# Fitting a minibinder to an arginine-rich protein surface

How does a small protein grip a surface where charged and oily groups lie side by side? The site considered here, on demethylmenaquinone methyltransferase from Actinomycetes, mixes arginines with nonpolar side chains across helices, strands and loops. A binder must make up for the water it displaces from any polar group it covers.

Target sequence: MFDQVSPRYDLINDVLTAGNDRLWRIATTRAVMPRSGMRILDLAAGTGTSSAALAAHGAQVVAADFSEGMLEEGRRRHAGNDLVEFVRADATALPFEDDGFDAATISYGLRNIDDPRRALAEMRRVVKPGGLVVIAEFSTPPSALVRGPYAFYGRHVLPRIAGLINREAAGAYRYLTESIEAWPAQEELAAWLREAGLECVAYRNLTFGIVALHRGFVPREPKPAAKKPASAKKPAAAKPSAGGPR

Starting minibinder, 65 residues: MRRVVYRLPPGLSSSSRAAAISTLDFLRSPQTPEERAAIVARIRAHLGMSDEEVEAFIEENLRAQ

Modelled complex:
């Protein structure tokens, strides 16, 4: 059943990340700045661990993923959490209105999307003026002193350790290493955020750059032409609904 | 990853406190002068500080790290 799929992979992931995955999630959550009253889109949310971390700060979170299996497991895991809603979505064609969210985030999913720039454009589109986009992704460490040993570890050591578990794990971690090596460097990804129309773009390297957090903000100067003054069109308005005789 | 403790002005709302912390976190990474200026402008808006006040605040918190 779905509830038995993850325990061994979670343990493997914890061992192979040396326990840093929780620290990276804390840093990512701080970058999003979740609070009560926010509506946050969490893409490639999987079973909702990152979504629950955001919701723990009072934000309403839409946990979106393309995988129905992940969504089913996520709904079951978080059934008691009214602040997290699981929705099936393609990150390159989001089923949401413009300006619907205070923030959008994607953790460890963007490098696996066929058109990541389209996904960034969609994230920008659905976030309100003044809102933010946060990307957490595995990256190549910028320091040559770290990059070499890290690349050797990822190419030669990690798949062999994972292979002691099974061949499928070895293949999964080889893919991970290869996809990270193909992923843009931190400054190139920052340029992608700027090209998507985000401003105040910045990034942080976590654990020597093994993970990078990128963040950008949607410009606050929206085009107001579509705003209708609906309350001004209701001159019968405006009596308080508390009415009635005293 | 080092735990970072910042000195924040008293009386901030929890949203302003979160924004200040998060923005200081990002100022610890390399950025261009233009990027830095944009980041600084955002934290200044959240804290309601003058240009001199925000630069002193940033310098104090980043130097302590």
């Amino acid at each position: 059943m779905f509830d038995q799929v993850s325990p061994r992979y979670d343990l493997i992931n914890d061992v192979l990340t040396a326990g840093n995955d929780r620290l990276w999630r804390i840093a990512t959550t701080r970058a999003v700045m979740p609070r009560s009253g926010m509506r946050i889109l969490d893409l490639a949310a999987g079973t909702g661990t990152s979504s629950a971390a955001l919701a723990a700060h009072g934000a309403q979170v839409v946990a979106a993923d393309f995988s129905e299996g992940m969504l089913e497991e996520g709904r079951r895991r978080h059934a008691g959490n009214d602040l997290v809603e699981f929705v099936r979505a393609d990150a390159t064609a989001l089923p949401f209105e413009d300006d619907g969210f205070d923030a959008a985030t994607i953790s460890y999913g963007l490098r696996n999307i066929d058109d990541p720039r389209r996904a960034l454009a969609e994230m920008r589109r659905v976030v309100k003026p003044g809102g933010l986009v946060v990307i957490a992704e595995f990256s190549t460490p910028p320091s040559a002193l770290v990059r070499g040993p890290y690349a050797f570890y990822g190419r030669h050591v990690l798949p062999r350790i994972a292979g002691l578990i099974n061949r499928e794990a070895a293949g999964a971690y080889r893919y991970l290493t290869e996809s990270i090596e193909a992923w843009p460097a931190q400054e190139e990804l920052a340029a992608w955020l700027r090209e998507a129309g985000l401003e105040c773009v910045a990034y942080r390297n976590l654990t020597f750059g093994i993970v990078a957090l990128h963040r950008g903000f949607v410009p606050r100067e929206p085009k107001p032409a579509a705003k209708k003054p609906a309350s001004a069109k209701k001159p019968a308005a405006a009596k308080p609904s508390a009415g009635g005789p005293r | 990853m080092r735990r970072v403790v910042y000195r924040l002005p008293p009386g901030l709302s929890s949203s302003s406190r979160a924004a200040a912390i998060s923005t200081l976190d990002f100022l610890r990474s390399p950025q261009t002068p233009e990027e830095r200026a944009a980041i600084v402008a955002r934290i200044r808006a959240h804290l309601g500080m003058s240009d001199e006040e925000v630069e002193a605040f940033i310098e104090e918190n980043l130097r302590a790290q």

Every structure and binding outcome below comes from computation, not experiment. The mutants form a ranked series, each made from and compared with the best design so far, called the template. Target residues are marked as such, and all others belong to the binder.

## 1. S22T and E35L

S22, in helix 1, hydrogen-bonds to target R215 and the backbone of target R30, and rests against target M33. E35, in helix 2, forms a salt bridge with target R194 but lies near target E187. Is this mutant a gain or a loss for binding?

A predicted loss. The model cannot place the binder reliably, so there are no new contacts to interpret and neither edit can be singled out. The starting design remains the template.

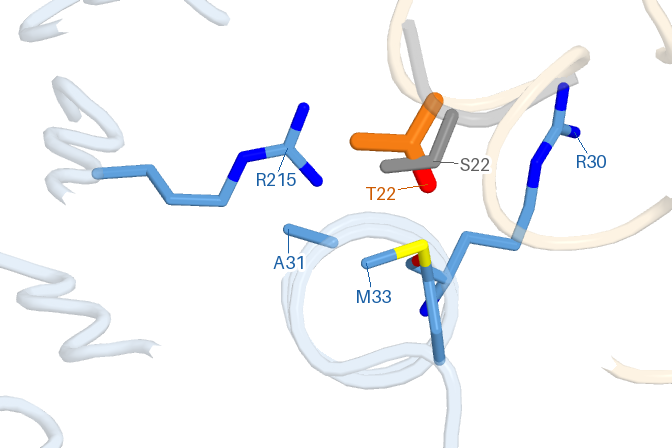
S22T is laid onto the earlier pose near target R30, A31, M33 and R215, with the old side chain gray, the new one orange and target residues blue. Here and below, any dashes link polar atoms that lie close in one sampled model; a bond that most other predictions lack is treated as absent in the text.

## 2. T23D

T23, in helix 1, only grazes target R215. Should T23D be avoided?

No, it greatly boosts predicted binding. D23 forms a salt bridge with target R215, and the V4 backbone gains a hydrogen bond to target R30. R42 now lies near target R215 instead of target R220. Giving the arginine a negative partner probably accounts for most of the gain. This mutant becomes the template.

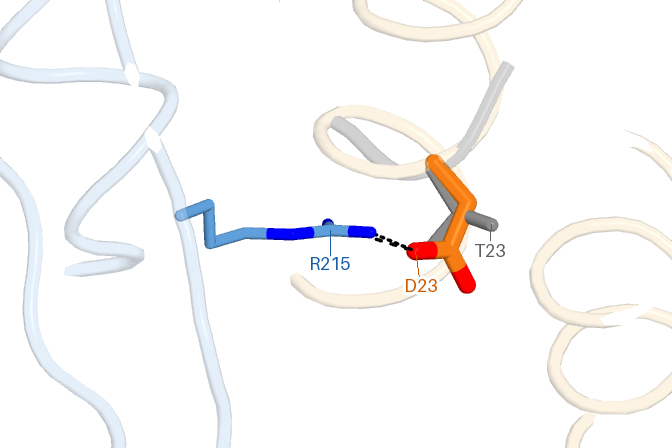
T23D is shown with target R215.

## 3. M1V and S15R

M1, in the opening loop, touches target L23. S15, in helix 1, lies against target R35 and hydrogen-bonds to it. Are these edits likely to make the binder stickier?

No, predicted binding is about unchanged. V1 reaches target L23, L206 and T207, while R15 keeps contact with target R35 but brings positive charge near it and target R220. Extra packing may offset repulsion, or both may matter little. Neither edit is kept.

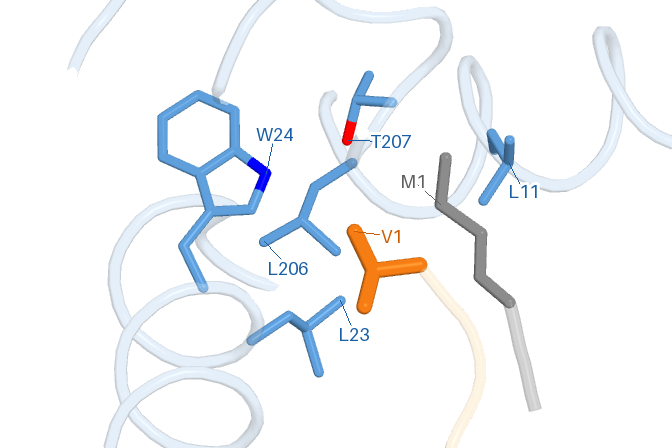
M1V is shown with target L11, L23, W24, L206 and T207, the old binder laid onto the new pose.

## 4. S15E and S22P

S15 hydrogen-bonds to target R35. In this template, S22 touches target M33 and hydrogen-bonds to target R215 and the backbone of target A31. Relative to the template, is this mutant a tighter or a looser binder?

Looser, by prediction. E15 only brushes target R35, and P22 retains just the contact with target M33. A18 loses its contact with that methionine, and D25 its backbone hydrogen bond to target R204. Proline lacks a hydroxyl and strains helices, making it a plausible culprit, though the paired edits leave this unproven.

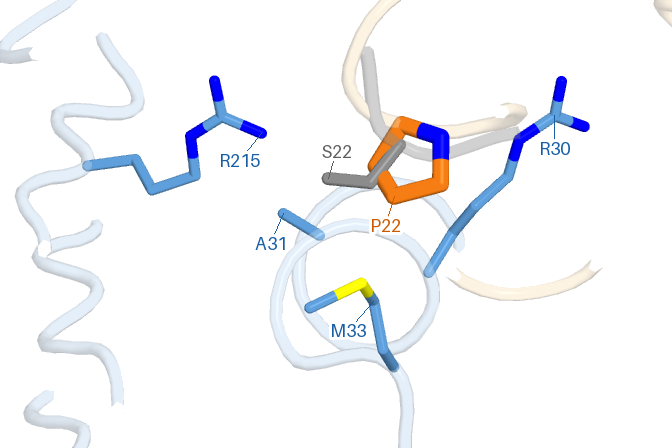
S22P is shown with target R30, A31, M33 and R215.

## 5. S14Y and S15D

In helix 1, S14 scarcely reaches target R35, while S15 hydrogen-bonds to it. With these edits, is binding tightened or loosened?

Seemingly neither, in the model. Y14 lies against target R35 and hydrogen-bonds to the backbone of target P34, while D15 forms a salt bridge with target R35. The added contacts bring no clear benefit, perhaps because they only repay the cost of displacing water. The template stands.

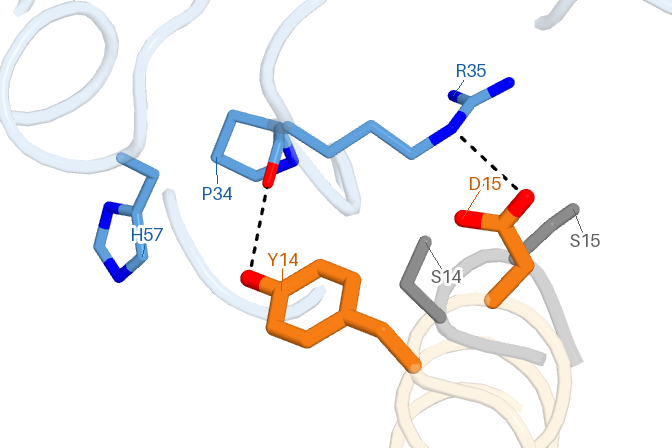
S14Y and S15D are shown with target P34, R35 and H57.

## 6. A18L and D25V

Both positions are in helix 1. A18 sits against target M33. D25 forms a salt bridge with target R30 and meets target R204 through packing and a backbone hydrogen bond. Will these edits let the binder engage the target more strongly?

No, far less strongly, the prediction says. No dependable bound arrangement emerges. Valine cannot pair with arginine, and leucine may crowd the methionine, but this mutant cannot separate the two effects.

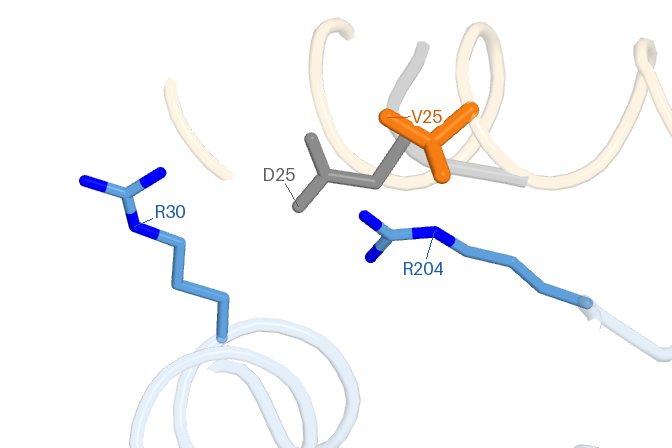
D25V is shown with target R30 and R204.

## 7. S15E and E35Q

S15 hydrogen-bonds to target R35. On the binder's second helix, E35 pairs with target R194 while sitting near the negative charge of target E187. Is this mutant a gain or a loss for binding?

A predicted gain. E15 rests on target R35 without the hydrogen bond, and Q35 only skims target E187, R194, V201 and Y203. Q31 gains a hydrogen bond to the backbone of target Y203. Relieving repulsion may outweigh the lost salt bridge and let the loop settle, although neither edit is tested alone. Both join D23 in the new template.

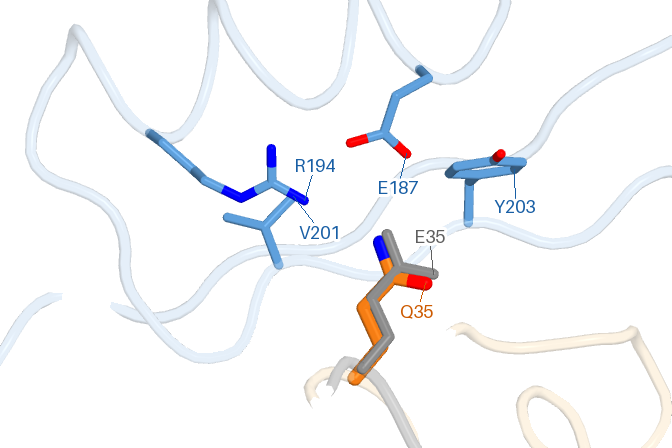
E35Q is shown with target E187, R194, V201 and Y203.

## 8. S29E

S29, in the loop after helix 1, touches target R204 and hydrogen-bonds to the backbone of target N205. Should S29E be avoided?

Yes, predicted binding drops. E29 touches both target residues but loses the hydrogen bond and forms no salt bridge with the arginine. A short hydroxyl side chain probably suits this backbone better than a long carboxylate does.

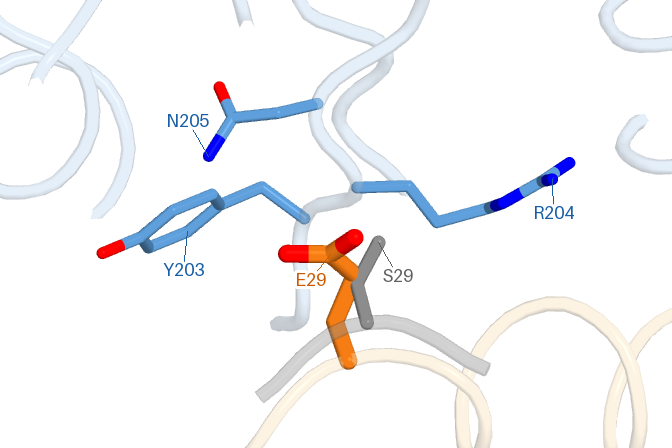
S29E is shown with target Y203, R204 and N205.

## 9. Q31V

Q31, in the same loop, hydrogen-bonds to the backbone of target Y203. Is Q31V likely to make the binder stickier?

No, it is predicted to be less sticky. V31 makes no lasting contact, and S29 loses its hydrogen bond to the backbone of target N205. Valine has neither glutamine's reach nor its amide, so the loop probably sits less securely along the target strand.

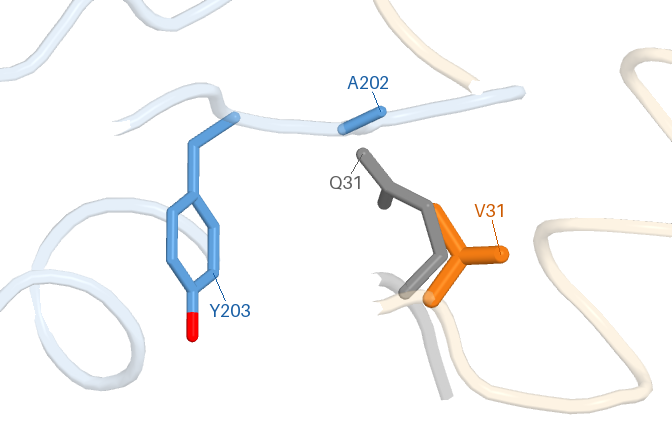
Q31V is shown with target A202 and Y203.

## 10. A19L

A19, in helix 1, makes only glancing contact with target M33. Relative to the template, is the A19L mutant a tighter or a looser binder?

Looser, as modelled. L19 presses against target M33 and F217, but the hydrogen bonds from S22 to target A31 and from S29 to target N205 disappear. The added bulk may nudge the binder off these backbone partners.

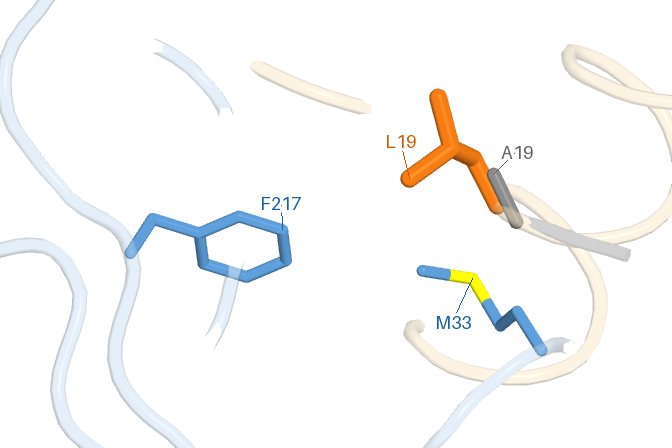
A19L is shown with target M33 and F217.

## 11. F26W

F26, in helix 1, nestles among target A31, A202, Y203, R204, L213 and R215. With F26W, is binding tightened or loosened?

Loosened, by the look of the prediction. W26 keeps those neighbors and adds target H214, and S29 gains a hydrogen bond to target R204. However, V4 loses its hydrogen bond to target R30, S22 its bond to target A31, and A18 its contact with target M33. The larger ring seems to fit only by displacing other parts of the binder.

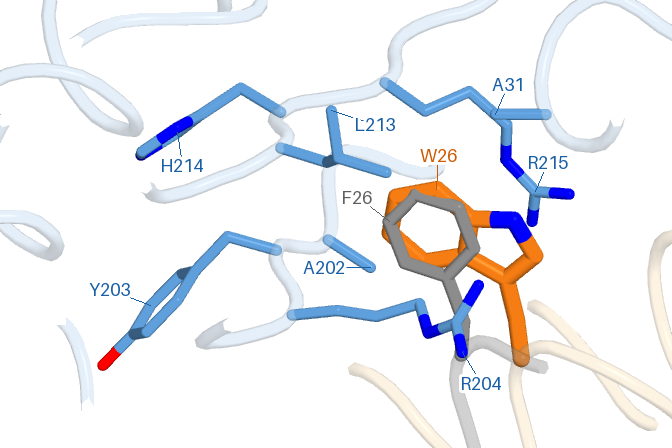
F26W is shown with target A31, A202, Y203, R204, L213, H214 and R215.

## 12. A19F and R42L

A19 just reaches target M33. R42, in helix 2, lies against target C200 and F217, near the positive charge of target R215. Will these edits let the binder engage the target more strongly?

No, predicted engagement is far weaker. The binder adopts a different pose, with L42 on target M33, L132 and F217. F19 meets target A202, Y203, R204 and R215, which surround F26 in the template. The new ring may compete for that patch, though either edit could drive the shift.

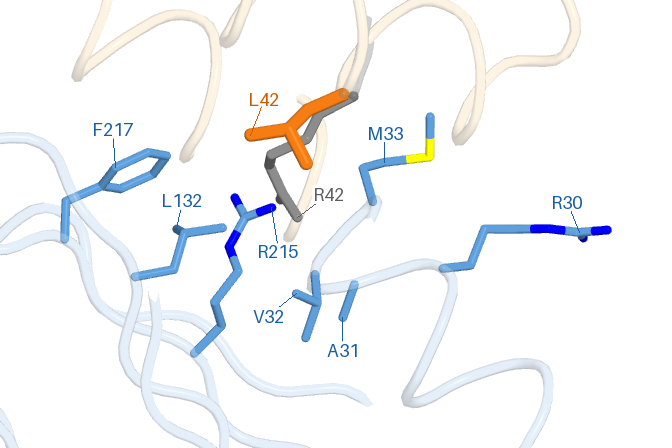
R42L is shown with target residues including M33, L132, R215 and F217, the old binder laid onto the new pose.

## 13. E15W

E15 rests against target R35. Is the E15W mutant a gain or a loss for binding?

A computed loss. W15 touches both target M33 and R35, but S22 loses its hydrogen bond to the backbone of target A31. As with A19L, extra bulk beside the methionine may disturb the seating of helix 1.

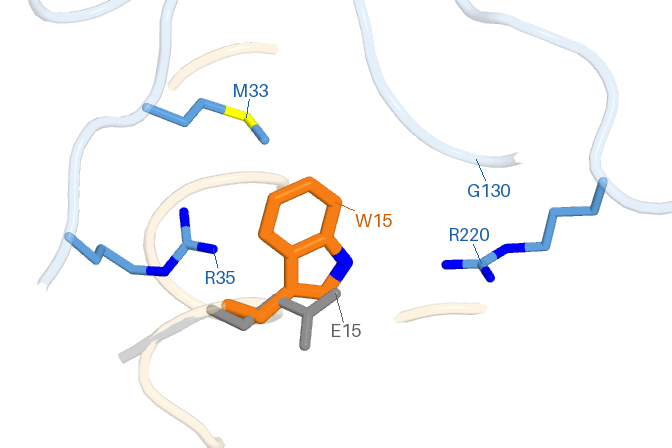
E15W is shown with target M33, R35, G130 and R220.

## 14. V4K and R42M

V4, in the opening loop, hydrogen-bonds through its backbone to target R30. R42 touches target C200 and F217, close to target R215. Should this pair of edits be avoided?

Yes, modelled binding drops. K4 has no stable contact, and S22 loses its bond to target A31. M42 still touches target C200 and F217 without the nearby like charges, and R28 no longer sits close to target R204. The lost hydrogen bonds may outweigh the reduced repulsion, but each edit's share is unknown.

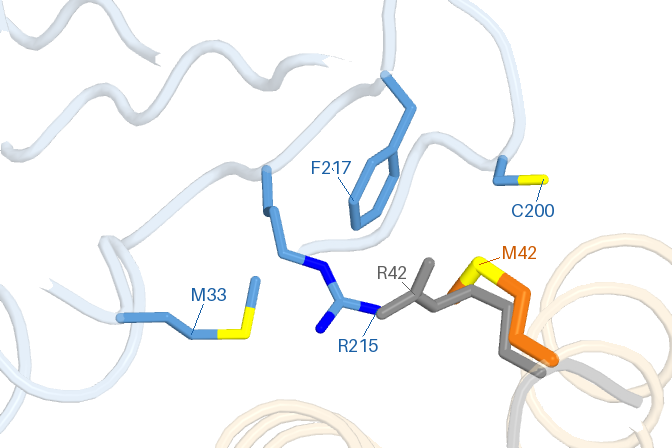
R42M is shown with target M33, C200, R215 and F217.

## 15. E15R and Q35V

E15 touches target R35, while binder Q35 lightly brushes target E187, R194, V201 and Y203. Are these edits likely to make the binder stickier?

No, expected binding is about the same. R15 stays against target R35, bringing like charge near it and target R220. V35 now packs against target A202, and S22 against target A31. Meanwhile, S29 loses its bond to target N205, and A38 and R42 leave target C200. Gains and losses may cancel, and the template is retained.

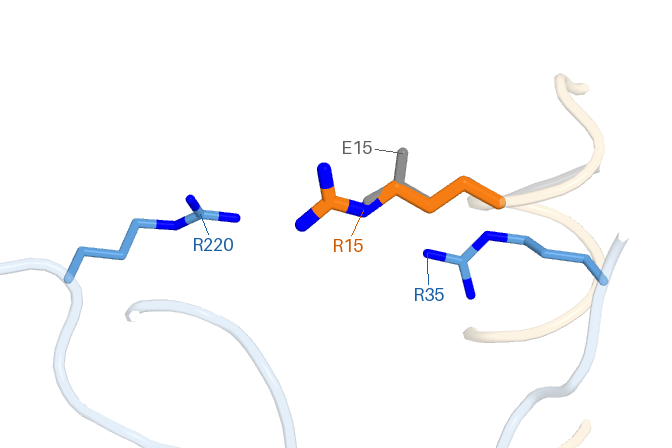
E15R is shown with target R35 and R220.

## 16. D25V

D25 makes a salt bridge with target R30 and a backbone hydrogen bond to target R204. Relative to the template, is the D25V mutant a tighter or a looser binder?

Far looser, by prediction, with no trustworthy placement on the target. The edit is damaging even without A18L, its partner in mutant 6. Losing the salt bridge is the likely cause, perhaps compounded by valine's poor fit to helices.

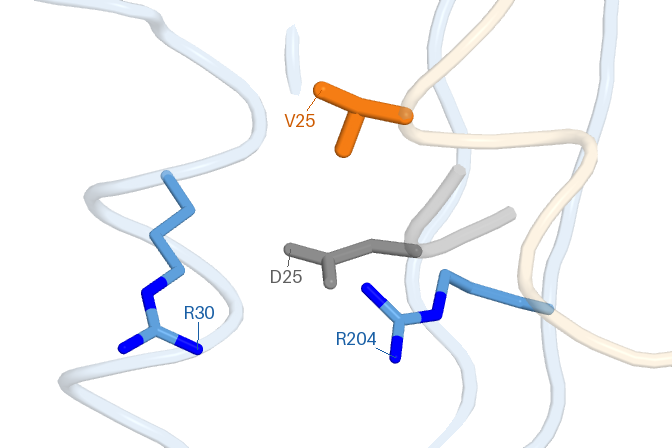
D25V is shown beside target R30 and R204.

## 17. F26L

F26 contacts target A31, A202, Y203, R204, L213 and R215. With F26L, is binding tightened or loosened?

Greatly loosened, according to the model, which finds no convincing bound pose. Leucine is nonpolar too, but probably cannot fill the space as a flat ring does. Together with F26W, this suggests that size and shape both matter here.

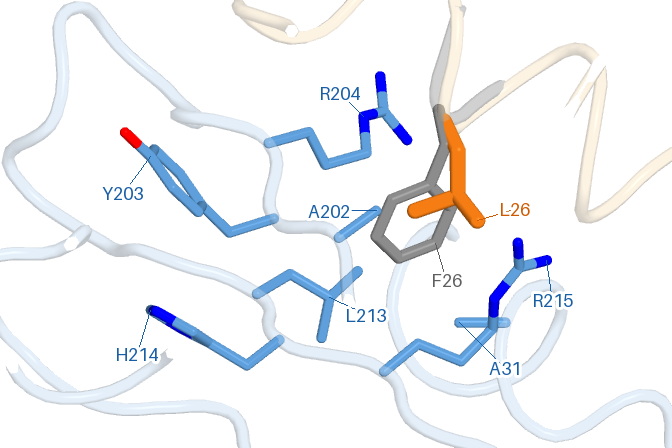
F26L is laid onto the earlier pose among target A31, A202, Y203, R204, L213, H214 and R215.

## 18. R42N

R42 leans on target C200 and F217 despite the like charge of target R215 nearby. Will R42N let the binder engage the target more strongly?

No, less strongly, by prediction. N42 holds no steady contact, and A38 loses touch with target C200. Arginine's long chain probably supplies packing that asparagine cannot reach, so removing the charge is not enough to help.

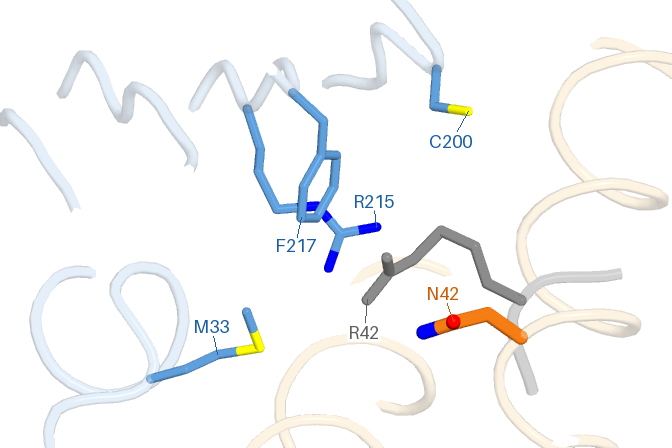
R42N is shown with target M33, C200, R215 and F217.

## What this target wants from a binder

The best design overall is mutant 7, carrying S15E, T23D and E35Q. It is predicted to bind far better than the start, and its interface is modelled with confidence.

Final sequence: MRRVVYRLPPGLSSESRAAAISDLDFLRSPQTPEQRAAIVARIRAHLGMSDEEVEAFIEENLRAQ

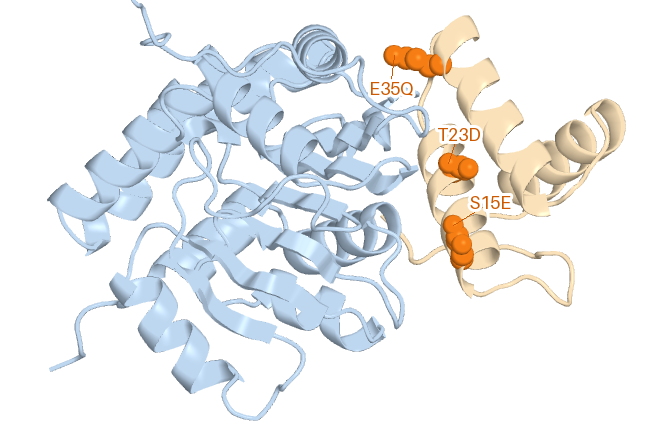
The whole final complex is shown with the target pale blue, the binder pale orange and the side chains that differ from the start as orange spheres.

The predictions favor a helix that presents two aspartates and a phenylalanine. D23 pairs with target R215, D25 pairs with target R30, and F26 fits among target A31, A202, Y203, R204, L213 and R215, where neither leucine nor tryptophan does as well. Acidic groups need precise placement, since glutamate at position 29 fares worse despite a neighboring target arginine.

Around this core, the predictions favor polar side chains that bond to the target backbone: S22 to target A31, S29 to target N205 and Q31 to target Y203. Position 42 appears to need a long side chain against target C200 and F217, and no mutant replacing its arginine does as well. Neutral Q35 near target E187 is favored in combination with E15, while position 15 accepts several polar or charged residues in the pairings tried.

The predictions argue against removing D25, substituting F26, or adding nonpolar bulk at positions 15 and 19. On this surface, a bigger side chain often gains contacts of its own at the expense of hydrogen bonds elsewhere.